Mutations in an antibody Fv against a Streptomyces peptidase inhibitor

Target, a family I36 peptidase inhibitor from Streptomyces sp. CB02923, possibly a single domain: MGAGPALAAPGAYVTVGYGINACESGKLCLYKDVNHNSRATHAVMLTNRNVNSLSNYEFDNKASSYVNRSGRVVTLYKGQLHKGAEMTLDPGNRARVFPTGWDDTITSIKFH

Starting Fv: VH: EVQLVESGGGLVQPGGSLRLSCAASGFNIRYYRIHWVRQAPGKGLEWVASIRRSDSDTYYADSVKGRFTISADTSKNTAYLQMNSLRAEDTAVYYCARGSIMISYDGSTSKGYWGQGTLVTVSS VL: DIQMTQSPSSLSASVGDRVTITCRASQSIDYDLAWYQQKPGKAPKLLIYSASRLQSGVPSRFSGSRSGTDFTLTISSLQPEDFATYYCQQDDDQPLTFGQGTKVEIK

The site spanned target strands and loops, with charges at K78, E86, D90, R96 and K110 and hydrophobic side chains at V73, M87, L89 and P99. VH CDR-H3 lay along target M87 to L89, with CDR-H1 and CDR-H2 near V73, E86 and H112. VL faced target K78, A85 and P99 to G101.

Binder residues carry VH or VL, all others belong to the target, and numbering is sequential along each chain. All structures and binding effects were computed, with nothing measured experimentally. Each candidate was made from and compared with the reference, the best design up to that point.

1. VH Y31R was combined with VL D32E. The CDR-H1 tyrosine had rested against V73 and H112, and the CDR-L1 aspartate had formed a salt bridge with K78. The candidate ranked lower and had no reliable pose. A charge beside V73 or a longer acid at K78 may have fitted poorly, but the effects could not be separated.

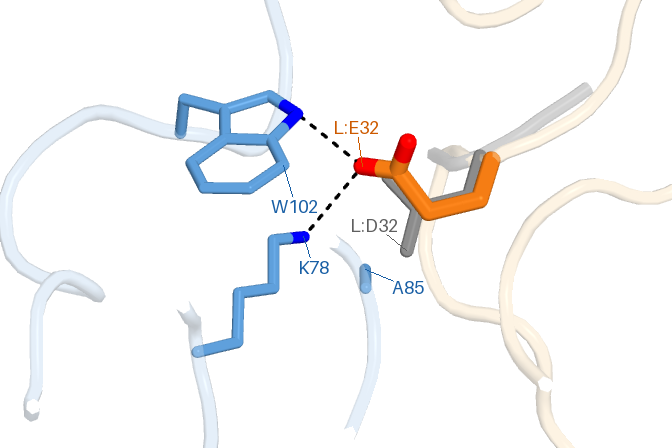
VL D32E near target K78, A85 and W102, with the old side chain gray, the new one orange and target residues blue. In every panel, a dashed line is a polar contact in that particular model; some don't hold up in repeat predictions, and the text doesn't count them.

2. VH D55Q replaced the CDR-H2 aspartate that paired with K110. Predicted affinity decreased sharply, and the complex could not be modelled confidently. A neutral amide cannot keep a salt bridge, so this lone mutation suggested that the charge mattered, although the added length may also have hurt.

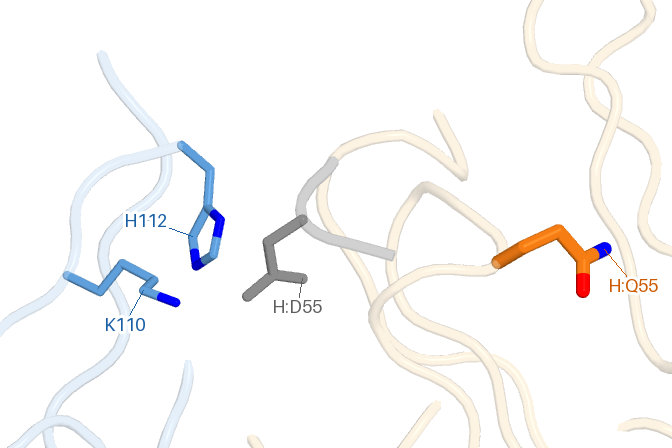
VH D55Q, overlaid on the earlier pose, near target K110 and H112.

3. VH R52E came with VH S104T. The CDR-H2 arginine had bridged to E86, hydrogen-bonded to Y77 and touched H112, despite lying near the positive K110. The CDR-H3 serine had only grazed Y66 and N93 to A95. This candidate came out far behind in the prediction, without a dependable pose. Repulsion between the new glutamate and E86 was a plausible cause, though not an isolated one.

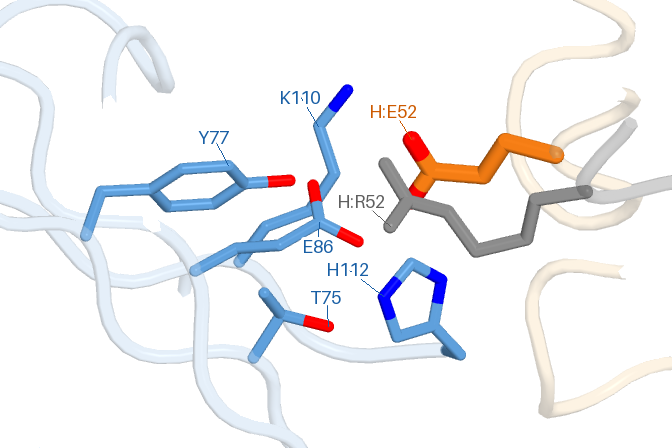
VH R52E, overlaid on the earlier pose, near target Y77, E86, K110 and H112.

4. VH S54T and VH I103V changed a CDR-H2 serine hydrogen-bonded to H112 and a CDR-H3 isoleucine whose backbone bonded to Y66. Together they were predicted to impair binding severely, and the placement became uncertain. Both substitutions were conservative, and the contacts offered no clear explanation.

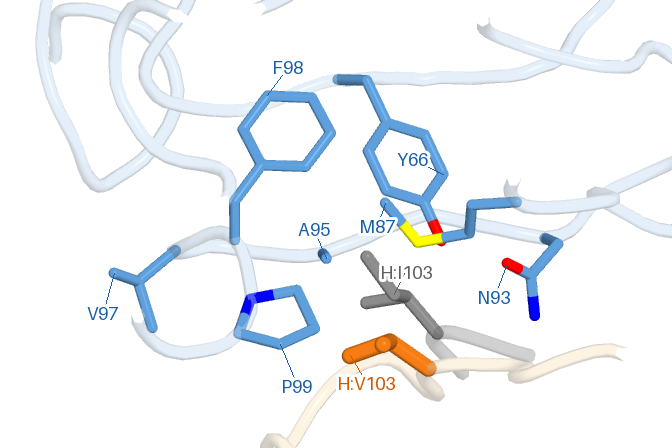
VH I103V near target Y66, M87, V97 and F98.

5. VH I101Q, VH I103F and VH S104W all fell in CDR-H3, where the old residues had respectively touched M87, bonded through the backbone to Y66 and skimmed the surface around N93. The candidate ranked much lower, with no trustworthy pose. Adjacent aromatic rings may have crowded the loop, or the glutamine may have suited M87 poorly.

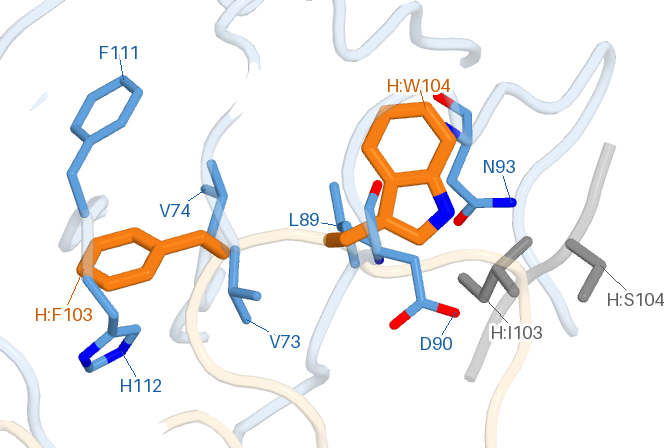
VH I103F and VH S104W, overlaid on the earlier pose, near target V73, L89, D90 and N93.

6. VH I103T altered the residue bonded to Y66, while VH S108Q altered a CDR-H3 serine with no lasting target contact. Predicted affinity increased, and the candidate became the reference. Neither new residue held a steady contact. Instead, VH S100 gained packing against M87 and a backbone hydrogen bond with T88, and VH I101 now touched T88. VH D106 lost its packing against R96, and VL S52 its bond to T100. The benefit may have come from the loop settling differently along the target strand.

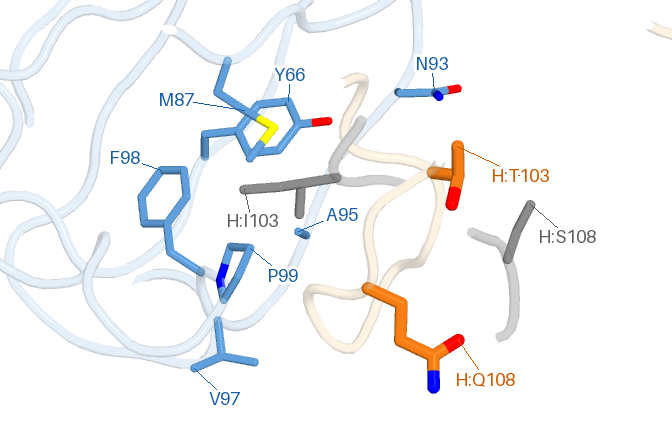
VH I103T and VH S108Q near target Y66, M87, V97 and F98.

7. VH I101V shortened the side chain resting on T88. It was predicted to improve binding and was carried into the reference. Valine kept the same contact, so the contacts did not explain the gain. A smaller branched side chain may simply have fitted more easily.

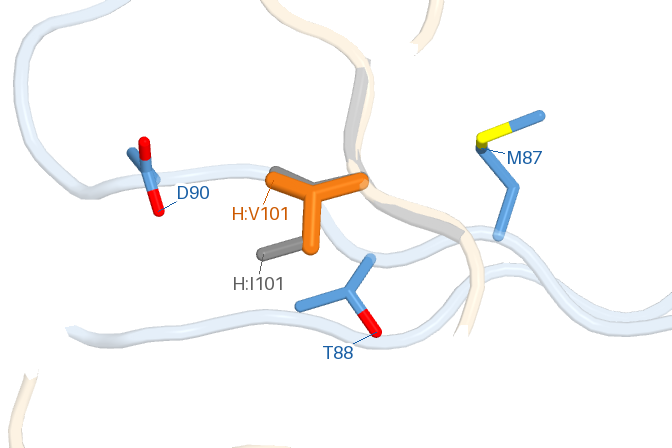
VH I101V near target M87, T88 and D90.

8. VH M102Q was paired with VL R53N. The CDR-H3 methionine had nestled among Y66, M87, L89, F98 and P99, with a backbone hydrogen bond to T88. The CDR-L2 arginine had lain against T100. The pair came out behind in the prediction. The glutamine merely brushed T88, and VH S100 lost its hold on M87 and T88. Meanwhile the asparagine touched P99 and T100 and bonded to the T100 backbone, and VL S50 bonded to W102. Lost hydrophobic packing probably outweighed these additions.

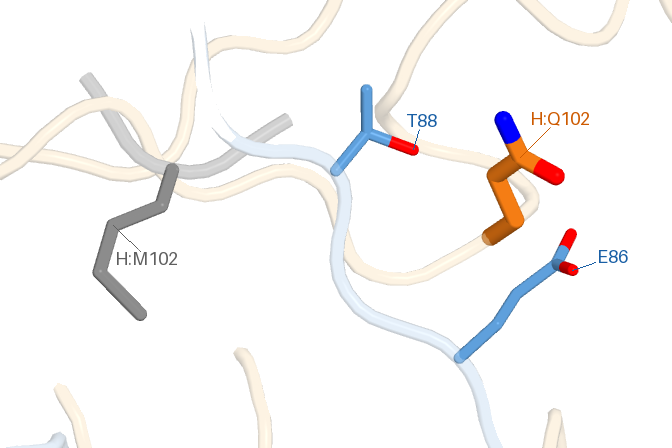
VH M102Q near target E86 and T88, with the old binder overlaid on the new pose.

9. VH M102Q alone replaced the same methionine in its hydrophobic patch. The candidate ranked lower. Glutamine still touched M87 and L89 and made backbone hydrogen bonds with T88 and D90, but no longer packed against Y66, F98 or P99. VH S100 again lost its contacts, and VH T109 left M87. The patch appeared to prefer a nonpolar side chain to an amide of similar length.

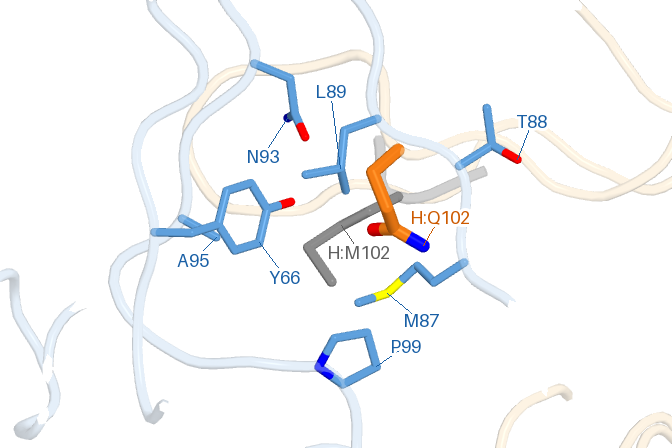
VH M102Q near target Y66, M87, L89 and P99.

10. VH Y31L and VH R33H changed the CDR-H1 residues that lay against V73 and H112 and formed a salt bridge with E86, respectively. Predicted affinity decreased greatly, and no reliable pose emerged. Histidine is shorter than arginine and mostly neutral, making loss of the E86 bridge a reasonable suspect.

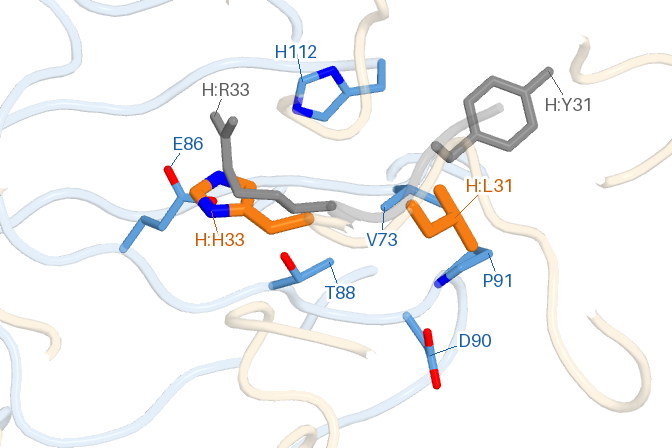
VH Y31L and VH R33H, overlaid on the earlier pose, near target V73, E86 and H112.

11. VL D30I replaced the other CDR-L1 aspartate paired with K78. This mutation was predicted to impair binding markedly. Isoleucine found no stable target contact, so the salt bridge was apparently given up with no packing in return.

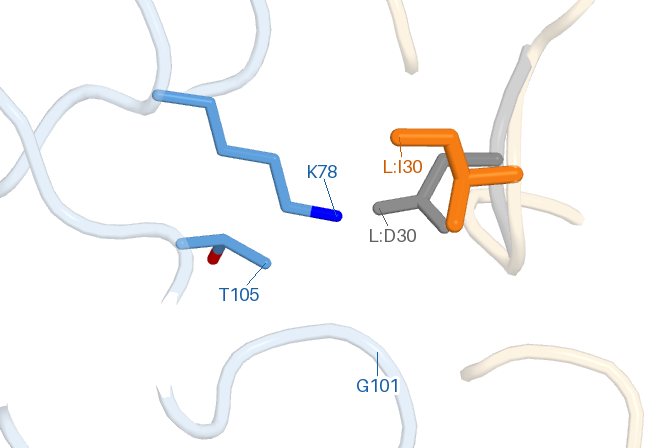
VL D30I near target K78, G101 and T105.

12. VH D106Y, VH G107R and VL D30N changed aspartates bridged to R96 and K78, along with a CDR-H3 glycine that lightly touched A95 and V97 to P99. The result ranked far below the reference. The arginine packed against V97, but the tyrosine only grazed R96, and the asparagine made only faint contact with K78, G101 and T105. VH Y105 also lost contacts with H36, A95 and R96. Removing acids from basic partners probably contributed, consistent with candidate 11.

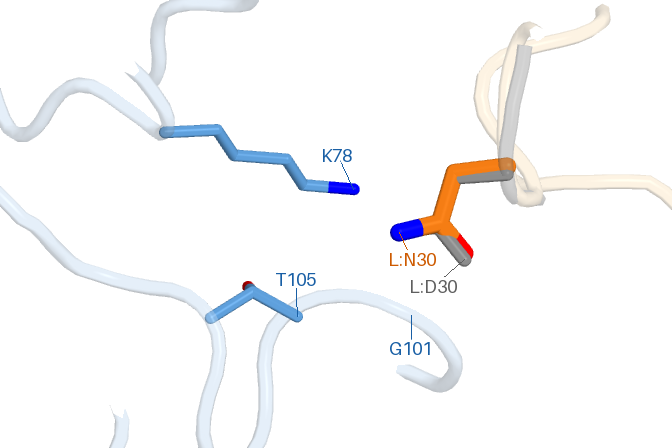
VL D30N near target K78, G101 and T105.

13. VH R33H, VH V101T and VL D32P altered residues that had bridged to E86, rested on T88 and bridged to K78, respectively. The candidate came out far behind in the prediction, and its binding mode was unresolved. Either lost charge could have been responsible, as could a proline distorting CDR-L1 or the added polarity in CDR-H3.

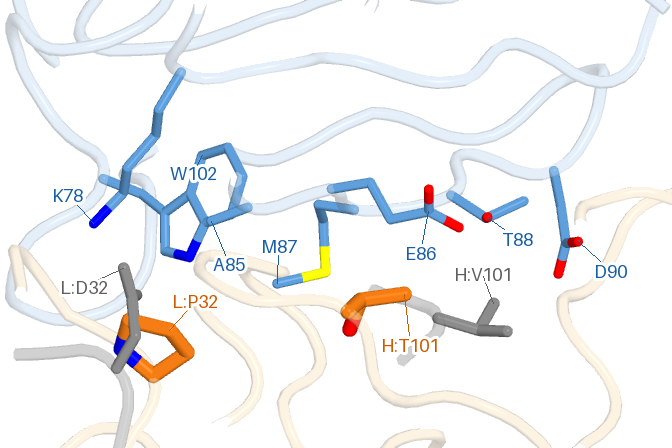
VH V101T and VL D32P, overlaid on the earlier pose, near target K78, A85, T88 and D90.

14. VH S54L replaced the serine that touched and hydrogen-bonded to H112. Predicted affinity decreased steeply, with no confident placement. Leucine lacks the hydroxyl and is bulkier. Since the threonine in candidate 4 kept a hydroxyl yet also accompanied a large loss, space here may have been tight.

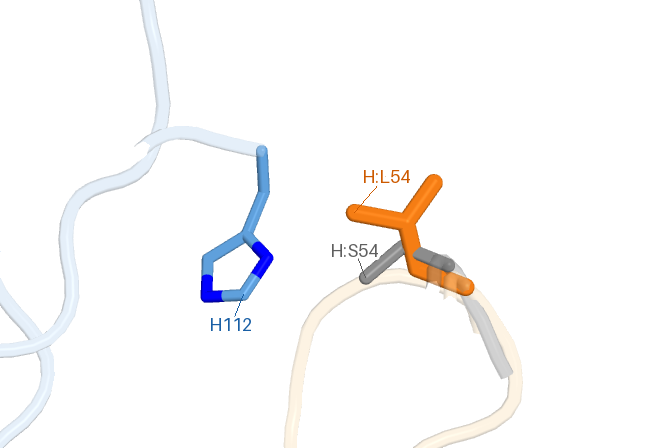
VH S54L beside target H112.

15. VH Y32T, VH Y105S and VL D92S came together. The first tyrosine, in CDR-H1, had covered V73 and T88 and hydrogen-bonded to D90. The second, in CDR-H3, had lain against H36 and R94 to R96, with a backbone bond to R96. The CDR-L3 aspartate had bonded backbone to backbone with A85. The combination ranked much lower. VL S92 preserved that bond, but neither tyrosine replacement kept a steady contact. VH S100 and VH V101 lost contacts with T88, and VL Y31 with T100. New contacts at K110, N93 and T100 apparently could not offset the missing aromatic surface.

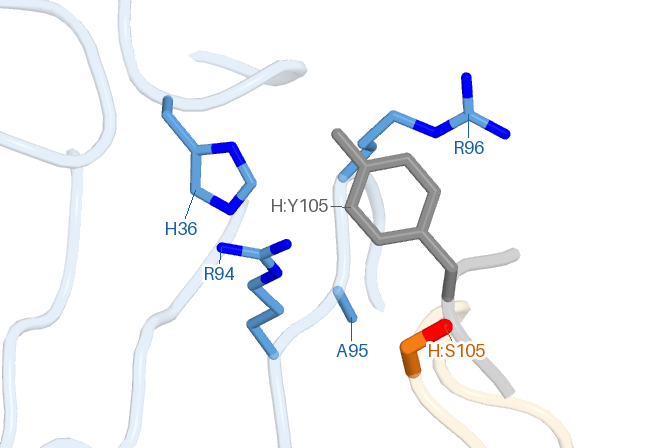
VH Y105S near target H36, R94, A95 and R96.

16. VH Y31L, VH S110A and VL R53N changed the tyrosine against V73 and H112, a CDR-H3 serine without steady contact, and the arginine against T100. The candidate came out ahead in the prediction and became the reference. Leucine kept both contacts, while alanine made no lasting ones. Asparagine packed against P99 and T100 and bonded to the T100 backbone, and framework VL Y49 regained P99. VH Y105 left H36 and A95, and VH S54 lost its packing against H112. A closer VL fit may have helped, though no mutation could be credited alone. Leucine's presence here pointed toward VH R33H as the problem in candidate 10.

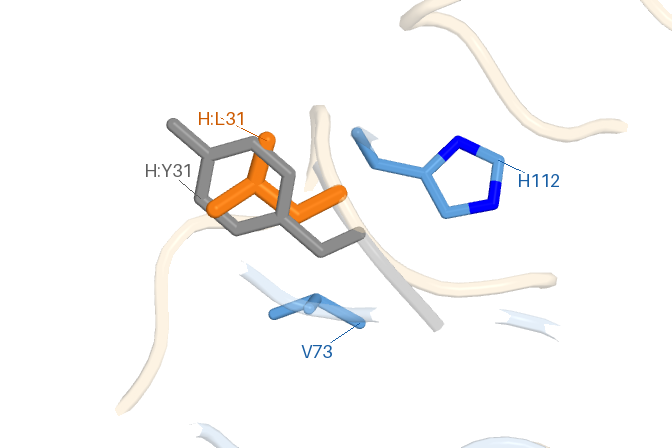
VH Y31L near target V73 and H112.

17. VH R52H and VH Y105F changed the arginine engaging Y77, E86 and H112 and a tyrosine that now only skimmed R94 and A95. They were predicted to impair binding substantially. Histidine touched and hydrogen-bonded to H112 but lost Y77 and E86, while phenylalanine packed against R94. As in candidate 3, the missing E86 salt bridge was the likelier cause.

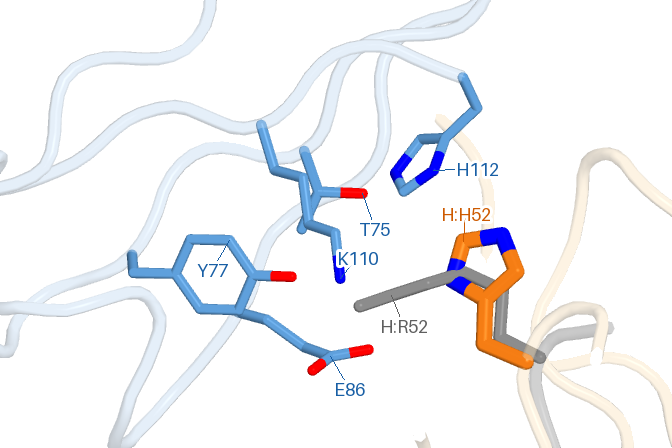
VH R52H near target Y77, E86, K110 and H112.

Candidate 16 was the best overall. It carried VH Y31L, VH I101V, VH I103T, VH S108Q, VH S110A and VL R53N, and ranked far higher than the start, with a confidently predicted interface. In that model, VH T103 touched D90 and VH Q108 bonded to the V97 backbone.

Final Fv: VH: EVQLVESGGGLVQPGGSLRLSCAASGFNIRLYRIHWVRQAPGKGLEWVASIRRSDSDTYYADSVKGRFTISADTSKNTAYLQMNSLRAEDTAVYYCARGSVMTSYDGQTAKGYWGQGTLVTVSS VL: DIQMTQSPSSLSASVGDRVTITCRASQSIDYDLAWYQQKPGKAPKLLIYSASNLQSGVPSRFSGSRSGTDFTLTISSLQPEDFATYYCQQDDDQPLTFGQGTKVEIK

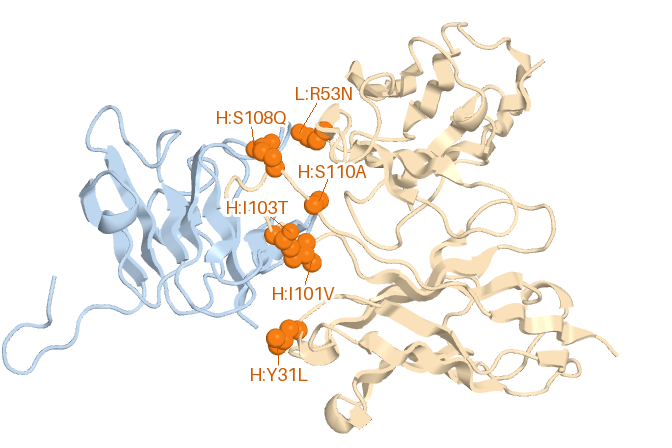
The final complex, with the target pale blue, the binder pale orange and side chains differing from the start as orange spheres.

The predictions favored complementary charges around a nonpolar CDR-H3 contact. Single mutations gave the clearest support for acids at VH D55, facing K110, and VL D30, facing K78. They also favored methionine at VH 102 against M87 and L89, a compact valine at VH 101 against T88, and a small serine at VH 54 beside H112.

Combined mutations, with less certainty, favored arginines at VH 33 and VH 52 for E86, aspartates at VL 32 for K78 and VH 106 for R96, and tyrosine at VH 32 for V73, T88 and D90. Leucine at VH 31 and asparagine at VL 53 fitted the best model. The changes to avoid, by these predictions, were neutralizing or reversing salt-bridge partners, putting an amide in the hydrophobic patch, enlarging VH S54, and replacing contacting tyrosines with small polar residues.